The target was a pentapeptide repeat-containing protein from unclassified Spirochaetota.

Target sequence: MFLQTGCTSAGCGRPCAFLLETCLQHAADPGGYAALVREHLAGSSRLADLNLEGLEAEGLDFRGRRIRCLLLSRARLAGARFDDARIRLLFLDFASLTDCSFDGCKAHCLVLGGATMERCSFRGTDLLRCNFVGVRGRDCVFDGSDLYASRFTSAVLERASFHDCNLKRVRFEGASLSEVDFQASNAEEAFFE

Starting nanobody, numbered sequentially along its chain: QVQLVESGGGLVQPGGSLRLSCAASGFISDDMVLAWFRQAPGKEREGVSWLFLIVGYATYVDSVKDRFTISRHNANNTVYLQMNMLKPEDTAIYYCAALGGFFGYLLPEEYDYWGQGTQVTVSS

A model of the two together, with the target as the first chain:
Amino acid sequence: MFLQTGCTSAGCGRPCAFLLETCLQHAADPGGYAALVREHLAGSSRLADLNLEGLEAEGLDFRGRRIRCLLLSRARLAGARFDDARIRLLFLDFASLTDCSFDGCKAHCLVLGGATMERCSFRGTDLLRCNFVGVRGRDCVFDGSDLYASRFTSAVLERASFHDCNLKRVRFEGASLSEVDFQASNAEEAFFE
Amino acid sequence: QVQLVESGGGLVQPGGSLRLSCAASGFISDDMVLAWFRQAPGKEREGVSWLFLIVGYATYVDSVKDRFTISRHNANNTVYLQMNMLKPEDTAIYYCAALGGFFGYLLPEEYDYWGQGTQVTVSS
Repeated sequence: MFLQTGCTSAGCGRPCAFLLETCLQHAADPGGYAALVREHLAGSSRLADLNLEGLEAEGLDFRGRRIRCLLLSRARLAGARFDDARIRLLFLDFASLTDCSFDGCKAHCLVLGGATMERCSFRGTDLLRCNFVGVRGRDCVFDGSDLYASRFTSAVLERASFHDCNLKRVRFEGASLSEVDFQASNAEEAFFE
Repeated sequence: QVQLVESGGGLVQPGGSLRLSCAASGFISDDMVLAWFRQAPGKEREGVSWLFLIVGYATYVDSVKDRFTISRHNANNTVYLQMNMLKPEDTAIYYCAALGGFFGYLLPEEYDYWGQGTQVTVSS
């Protein structure tokens, strides 16, 4: 289990952040941490087990990466790119995402439960059985995606596009959908009630 | 098949602490989520804490984030919820639950296995 090394700050029981001897909350230079992460990403094509919980960063580049387990729970990301990534397990639950892109990615275990998303793109993705439970999205695009059996239960979506998607067995129960477009999608095979 | 049995509930003063235990028997796989939920009188069951076994990640509802800690002891196959700085609004029946995988982990109706519950009462 990759989260076994504990924060060295007295009284803290949280796992260490990637490349640190503390959790991010107790980092000596939290403002410099994003640059450290960015440098690592530039040198690596495969991301195995990285604890980046709570990371605040702009412009992170995960494009084309093979991702085994990446913890970005509660992160605040602007302009992050995951285009064409191959994702086994990515946690973005309760994250804040602005202008982020996942275009062309294949994800088997993408967890976005409780996240907020503004102007995020998921064009042409393979997002089978992914978790969007309780997301709050605005101006997001899923066009051309295979979303089979994914869950948007209790989501709040405003001005979202699902053009030309596979929505078979997708769950929208309890969702609030405002100005959401399902053009050329099999919305009749999804669950809204 | 997983069976879950909670213990450790009781009556406590405001500001006090309790540690809940959930003894798990049967097959626990690394892809499961182990969670604590609670239900106050007249309210719907709500999530409190979640432990994702595959990575050891723990998360919490905001109202308890700095006061409660979920943990697991592999040797005795027990999940704990350490509850500190308890408030009267924490009064509820607390349930241990398990979900195969983590699709829909925020939704109580998605959980496959539940304990019987243990009462926590924080006096005013």

All the structures and binding effects described here were computed rather than measured.

## Mutant 1: positions 56 and 105

Aspartate in place of the binder's Gly56 in CDR2, with serine in place of Tyr105 in CDR3, left predicted affinity about the same. The pair added a negative charge and removed an aromatic ring, but neither version could be placed reliably on the target, so there were no contacts to compare. The starting design remained the incumbent, the best so far.

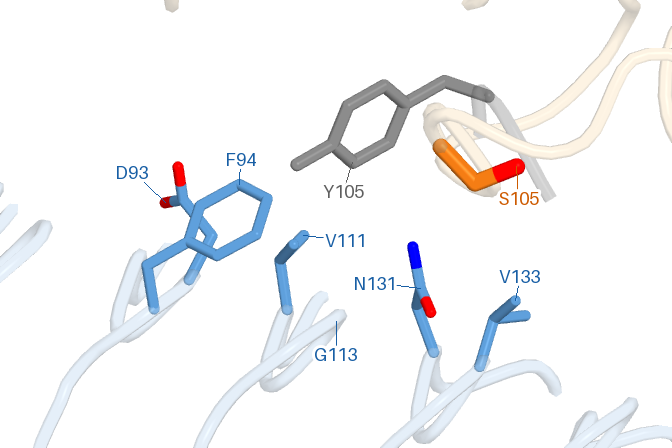
Serine (orange) in place of Tyr105 (gray), with target residues including Asp93, Phe94 and Val111 in blue. Only one of the repeated predictions is pictured each time, with dashes for its possible hydrogen bonds; the discussion ignores those that don't recur across predictions.

## Mutant 2: position 107

Proline in place of Leu107 in CDR3 increased predicted affinity. The binder now settled into a defined pose, with its proline against the target's Thr153. Proline restricts the backbone and may have steadied the loop in this sequence, though that is only an inference. This mutant became the incumbent.

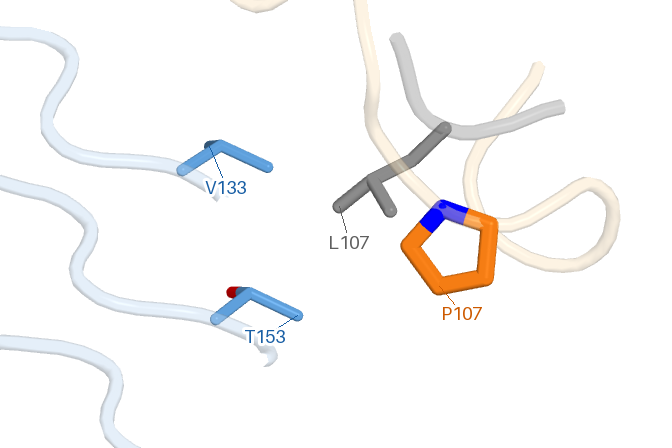
Proline in place of Leu107, with target Val133 and Thr153.

## Mutant 3: positions 103 and 107

Glutamine in place of Phe103 and alanine in place of Pro107, both in CDR3, gave a poorer predicted binder. The phenylalanine had lain against target Arg129, Asn131 and Arg151. Glutamine kept both arginine contacts and hydrogen-bonded to the Arg129 backbone, but lost Asn131. Alanine left target Thr153 and only grazed Val133.

Elsewhere, binder Asp66 gained a salt bridge to target Arg14, while hydrogen bonds to target Arg74 and Asn131 disappeared. Either replacement could have caused the decline.

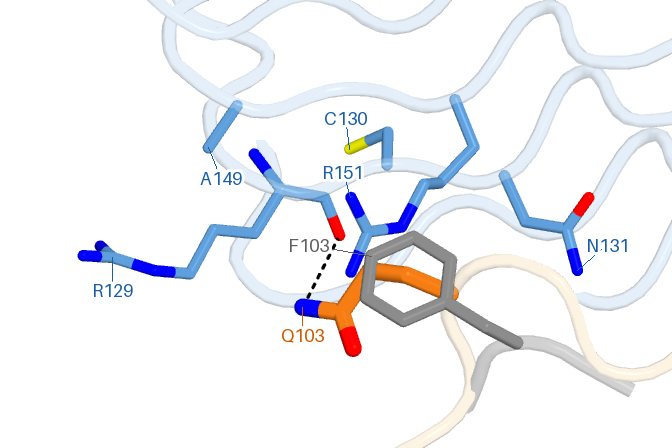
Glutamine in place of Phe103, with target Arg129, Asn131 and Arg151.

## Mutant 4: positions 106 and 107

With glutamine in place of Leu106 and asparagine in place of Pro107, the binder scored below the incumbent. The leucine had covered target Val133, Arg151 and Thr153. Glutamine retained only Val133 and added a hydrogen bond to target Asn131, while asparagine found no lasting partner. Binder Phe102 also lost its backbone hydrogen bond to Asn131. This stretch of CDR3 seemed better served by nonpolar side chains.

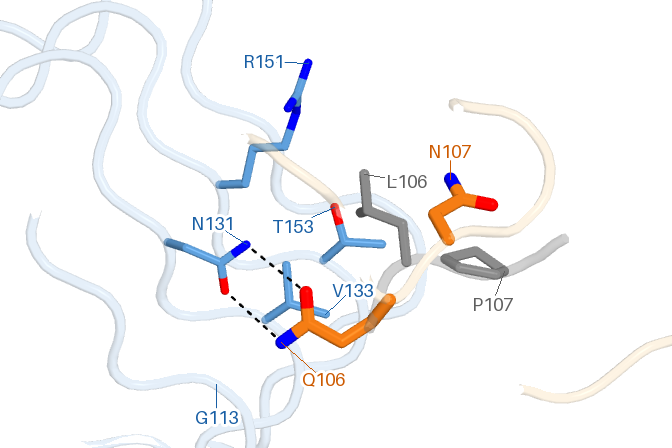
Glutamine and asparagine in place of Leu106 and Pro107, with target Asn131, Val133 and Thr153.

## Mutant 5: positions 102 and 106

Glutamate in place of Phe102 and lysine in place of Leu106 scored about level with the incumbent, which stayed. Phe102 had rested on target Leu89 and Cys109, whereas glutamate formed a salt bridge with target Arg151. The lysine lay against that same arginine, bringing positive charges together. Meanwhile, binder Phe103 moved onto Leu89 and Cys109, and may have compensated by covering the vacated hydrophobic patch.

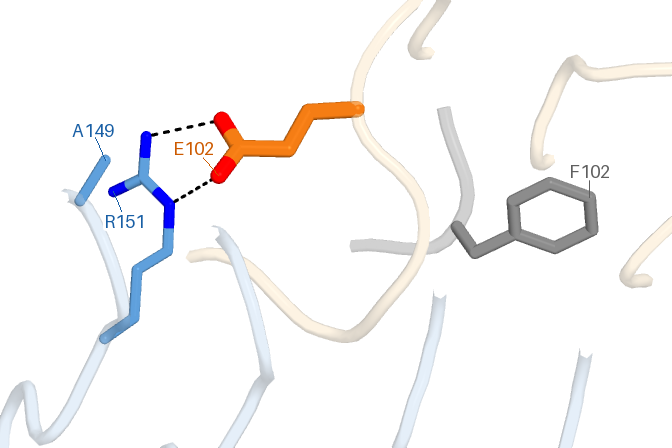
Glutamate in place of Phe102, with target Ala149 and Arg151 and the old binder overlaid on the new pose.

## Mutant 6: positions 57 and 103

Phenylalanine in place of Tyr57 in CDR2, with aspartate in place of Phe103, sharply decreased predicted affinity, and no reliable pose remained. Tyr57 had leaned on target Phe91 and hydrogen-bonded to Ser73 and Asp93, and phenylalanine lacks the hydroxyl for such bonds. Aspartate might seem a match for target Arg129 and Arg151, but it is short, costly to strip of water and unable to cover them as a ring can. Either loss could have mattered.

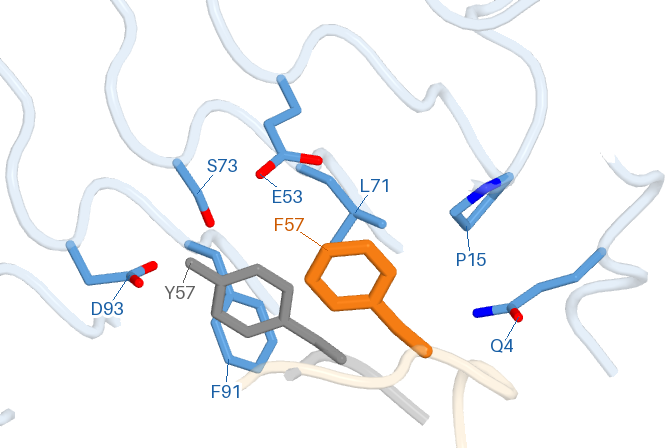
Phenylalanine in place of Tyr57, with target Ser73, Phe91 and Asp93.

## Mutant 7: position 55

Leucine in place of Val55 in CDR2 was strongly disfavored by the calculation. Valine had nestled against target Phe2 and Phe91, with a backbone hydrogen bond to Gln4, whereas the mutant had no dependable placement. Both side chains are hydrophobic, so shape was the likelier problem: the longer leucine may not have fitted where the compact, beta-branched valine did.

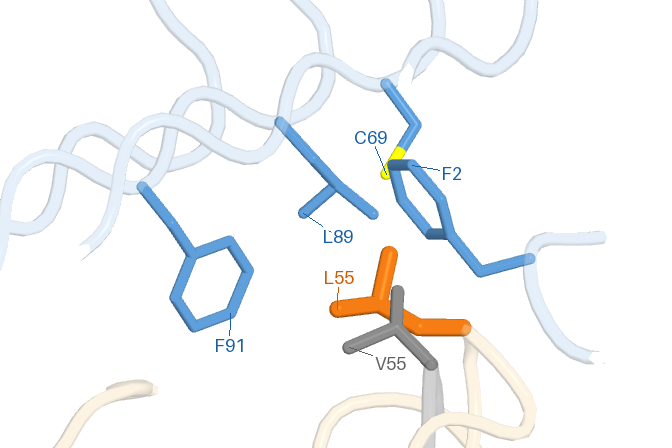
Leucine in place of Val55, with target Phe2, Leu89 and Phe91.

## Mutant 8: positions 101 and 107

Serine in place of Gly101 and leucine in place of Pro107 made a poorer predicted binder. Neither residue at 101 held a steady contact, and the restored leucine reached target Val133 as well as Thr153. However, binder Phe103 and Gly104 lost their contacts with target Asn131, and binder Tyr105 no longer rested on target Asp93. Replacing a glycine and a proline changes backbone preferences, which may have shifted CDR3.

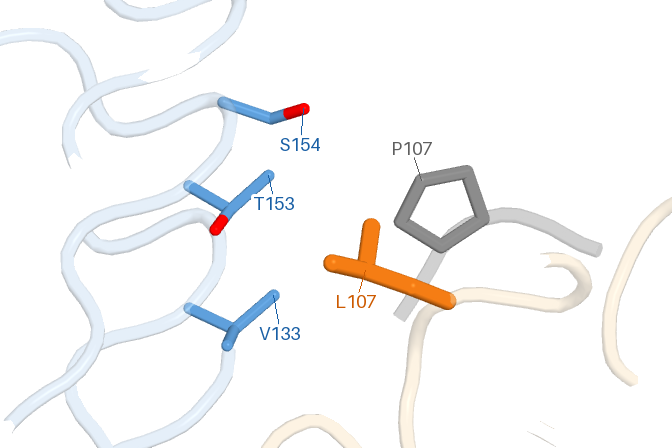
Leucine in place of Pro107, with target Val133, Thr153 and Ser154.

## Mutant 9: positions 57 and 59

A mutant with isoleucine in place of Tyr57 and alanine in place of Thr59 scored far below the incumbent and had no trustworthy pose. These CDR2 positions had supplied hydrogen bonds, from tyrosine to target Ser73 and Asp93 and from threonine to target Arg74. Neither new side chain can make such bonds, so the pair probably suited this polar surface badly.

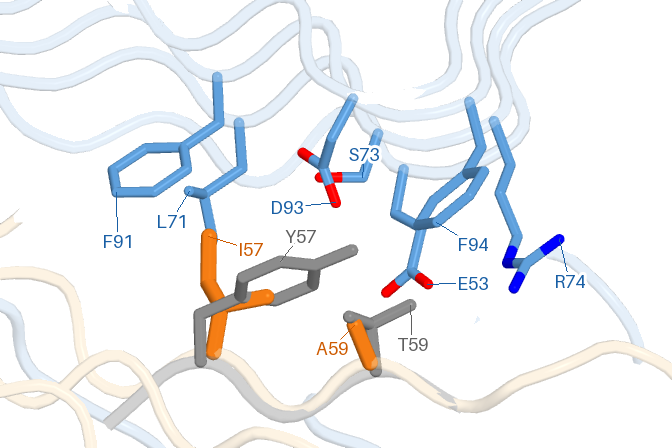
Isoleucine and alanine in place of Tyr57 and Thr59, overlaid on the earlier pose, with target Ser73, Arg74 and Asp93.

## Mutant 10: positions 56 and 103

With serine in place of Gly56 and aspartate in place of Phe103, predicted affinity decreased steeply, and the binder's position became uncertain. Gly56 had only brushed target Gln4, although a glycine can matter for loop shape alone. Aspartate again removed the ring lying against target Arg129, Asn131 and Arg151. Its presence in two large declines made it a suspect, but it was never tried alone.

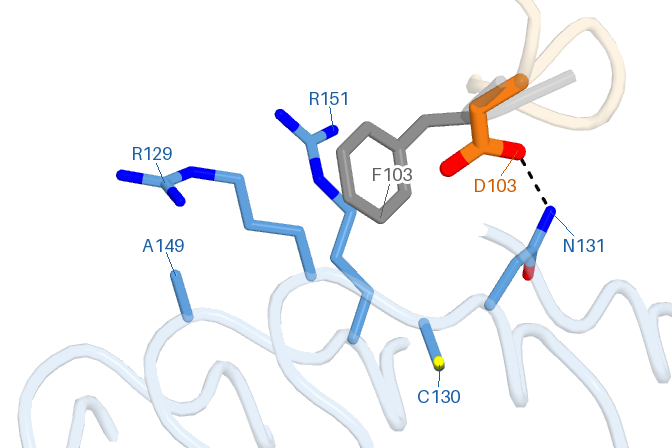
Aspartate in place of Phe103, with target Arg129, Asn131 and Arg151.

## Mutant 11: positions 103 and 105

Glutamate in place of Phe103, together with phenylalanine in place of Tyr105, produced a much poorer predicted binder with no settled pose. Tyr105 had touched target Asp93, Phe94 and Gly113 and hydrogen-bonded to Asp93. Phenylalanine kept the ring but dropped the hydroxyl. The cause could have been that missing bond, another acidic residue at 103, or both.

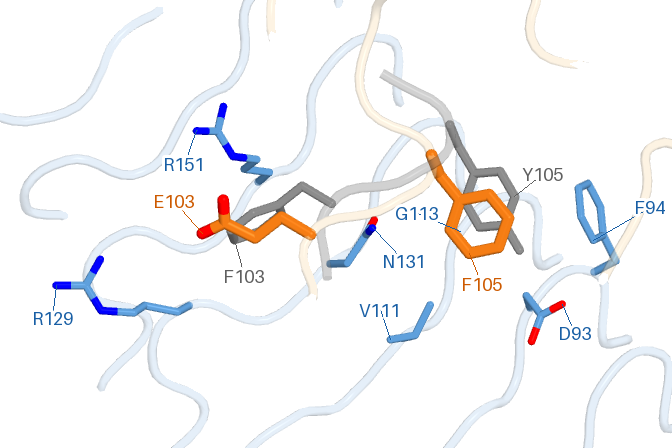
Glutamate and phenylalanine in place of Phe103 and Tyr105, with target Asp93, Phe94, Arg129 and Arg151.

## Mutant 12: positions 104 and 106

Proline in place of Gly104 and valine in place of Leu106 were heavily disfavored by the calculation, which found no convincing pose. The glycine's backbone had hydrogen-bonded to target Asn131. Proline has no amide hydrogen and allows few backbone angles, so it may have distorted this part of CDR3. The shorter valine may also have fallen short of leucine's target partners, Val133, Arg151 and Thr153.

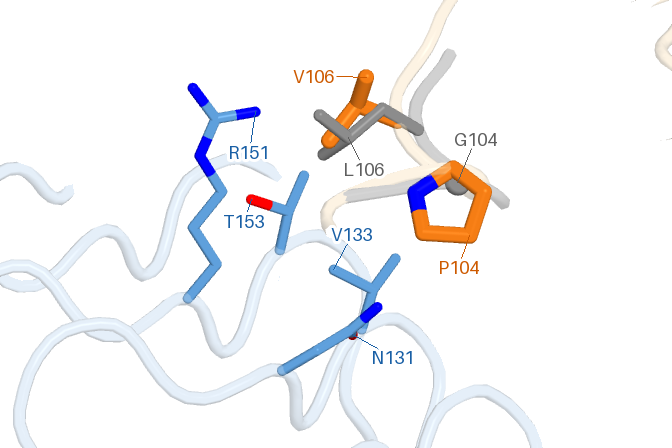
Proline and valine in place of Gly104 and Leu106, with target Asn131, Val133, Arg151 and Thr153.

## Mutant 13: positions 55 and 103

Proline in place of Val55, with isoleucine in place of Phe103, greatly decreased predicted affinity. With no clear pose, only the old contacts offered clues. Proline could have disturbed both the backbone hydrogen bond to target Gln4 and the fit against Phe2 and Phe91. Isoleucine kept position 103 hydrophobic but offered the target's arginines no flat face.

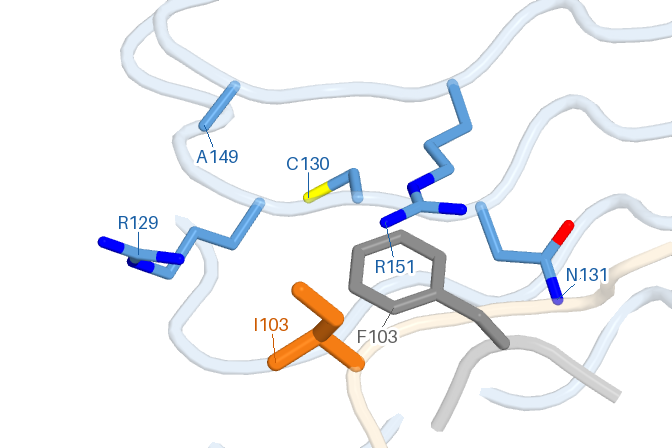
Isoleucine in place of Phe103, overlaid on the earlier pose, with target Arg129, Asn131 and Arg151.

## Mutant 14: positions 57 and 102

Arginine in place of Tyr57 and leucine in place of Phe102 gave a better predicted binder, which became the incumbent. Arginine exchanged tyrosine's contacts with target Ser73, Phe91 and Asp93 for a salt bridge to Glu53. Leucine lost target Leu89 but kept Cys109 and the backbone hydrogen bond to Asn131. Binder Thr59 lost its bond to target Arg74. The new charge pair plausibly outweighed these losses, although neither replacement was tested separately.

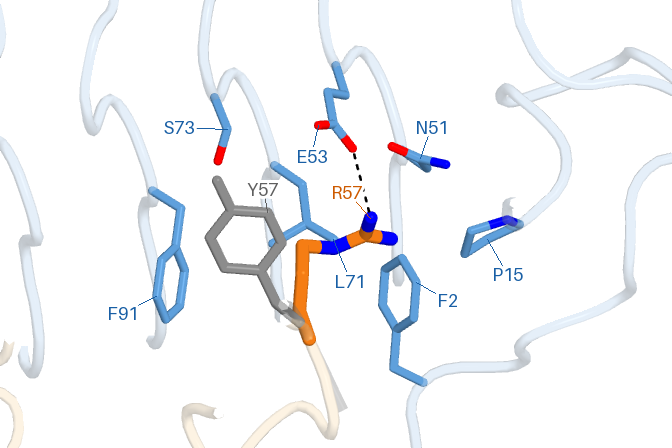
Arginine in place of Tyr57, with target Glu53, Ser73 and Phe91.

## Mutant 15: position 103

Glutamine in place of Phe103, this time alone, scored below the new incumbent. It hydrogen-bonded to the backbone of target Arg129 but gave up the ring's packing against Arg129, Asn131 and Arg151. The binder's framework residue Tyr60 also lost a backbone hydrogen bond to target Arg74. The added polar bond apparently did not repay those losses.

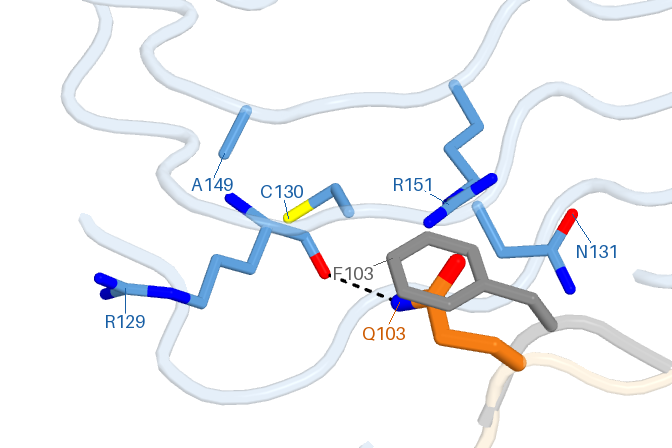
Glutamine in place of Phe103, with target Arg129, Asn131 and Arg151.

## Mutant 16: positions 103 and 107

Arginine in place of Phe103 and leucine in place of Pro107 were favored by the calculation, and both were carried forward. Despite the like charges, arginine lay against target Arg129 and Arg151. It also hydrogen-bonded to the backbone of target Ala149 and, through its own backbone, to Asn131. Arginine's flat guanidinium group can stack on other arginines, so it may have preserved the ring's role while adding polar bonds.

Leucine reached target Val133 as well as Thr153. Elsewhere, binder Arg57 gained contacts with target Pro15 and Asn51, while binder Gly104 lost its bond to Asn131. Leucine at 107 had scored below proline in earlier sequences, so its own contribution here remained uncertain.

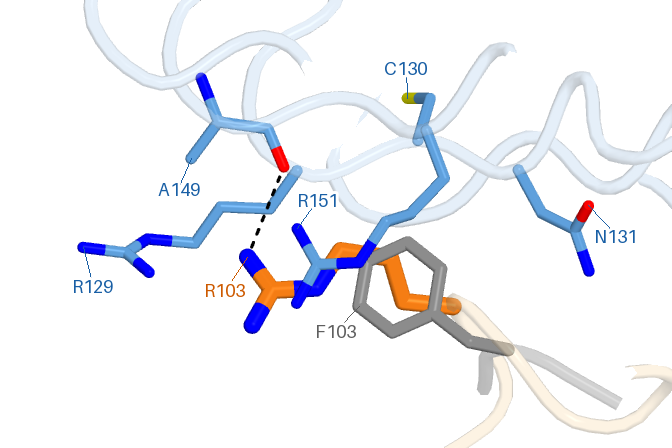
Arginine in place of Phe103, with target Arg129, Asn131, Ala149 and Arg151.

## What the target wants from a binder

Mutant 16 was the best design overall and a far better predicted binder than the start, with a modelled interface of moderate confidence. Because position 107 had returned to leucine, it differed from the start only at Arg57, Leu102 and Arg103.

Final sequence: QVQLVESGGGLVQPGGSLRLSCAASGFISDDMVLAWFRQAPGKEREGVSWLFLIVGRATYVDSVKDRFTISRHNANNTVYLQMNMLKPEDTAIYYCAALGGLRGYLLPEEYDYWGQGTQVTVSS

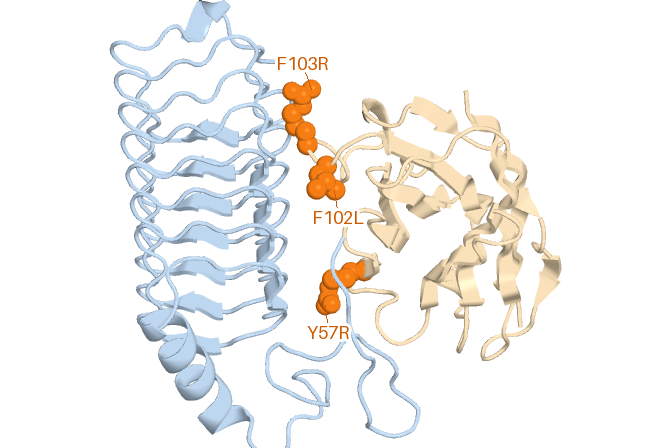
The whole final complex, with the target in pale blue, the binder in pale orange and side chains that differ from the start as orange spheres.

In CDR2, the predictions favored hydrophobic cover from binder Phe52, Ile54 and a compact Val55 over target Phe2, Leu89 and Phe91. Beside it, they favored a long, hydrogen-bonding side chain at 57, where arginine paired with target Glu53.

In CDR3, the favored design set Leu102 against target Phe91, Cys109 and Val111, with nonpolar residues at 106 and 107 around target Val133. Position 103 did best with a large side chain ending in a flat group, either phenylalanine or arginine. Binder Tyr105 hydrogen-bonded to target Asp93, and the loop's backbone held target Asn131. Further salt bridges, never varied, joined binder Asp62, Asp66 and Glu110 to target Arg74, Arg14 and Arg151, respectively.

The predictions argued directly against leucine at 55 and glutamine at 103. On the weaker evidence of paired replacements, they also disfavored acidic residues at 103, proline at 55 or 104, nonpolar side chains at 57, phenylalanine at 105, and polar amides at 106 and 107. Near the target's Arg129 and Arg151, shape and packing appeared to be better guides to predicted affinity than charge alone.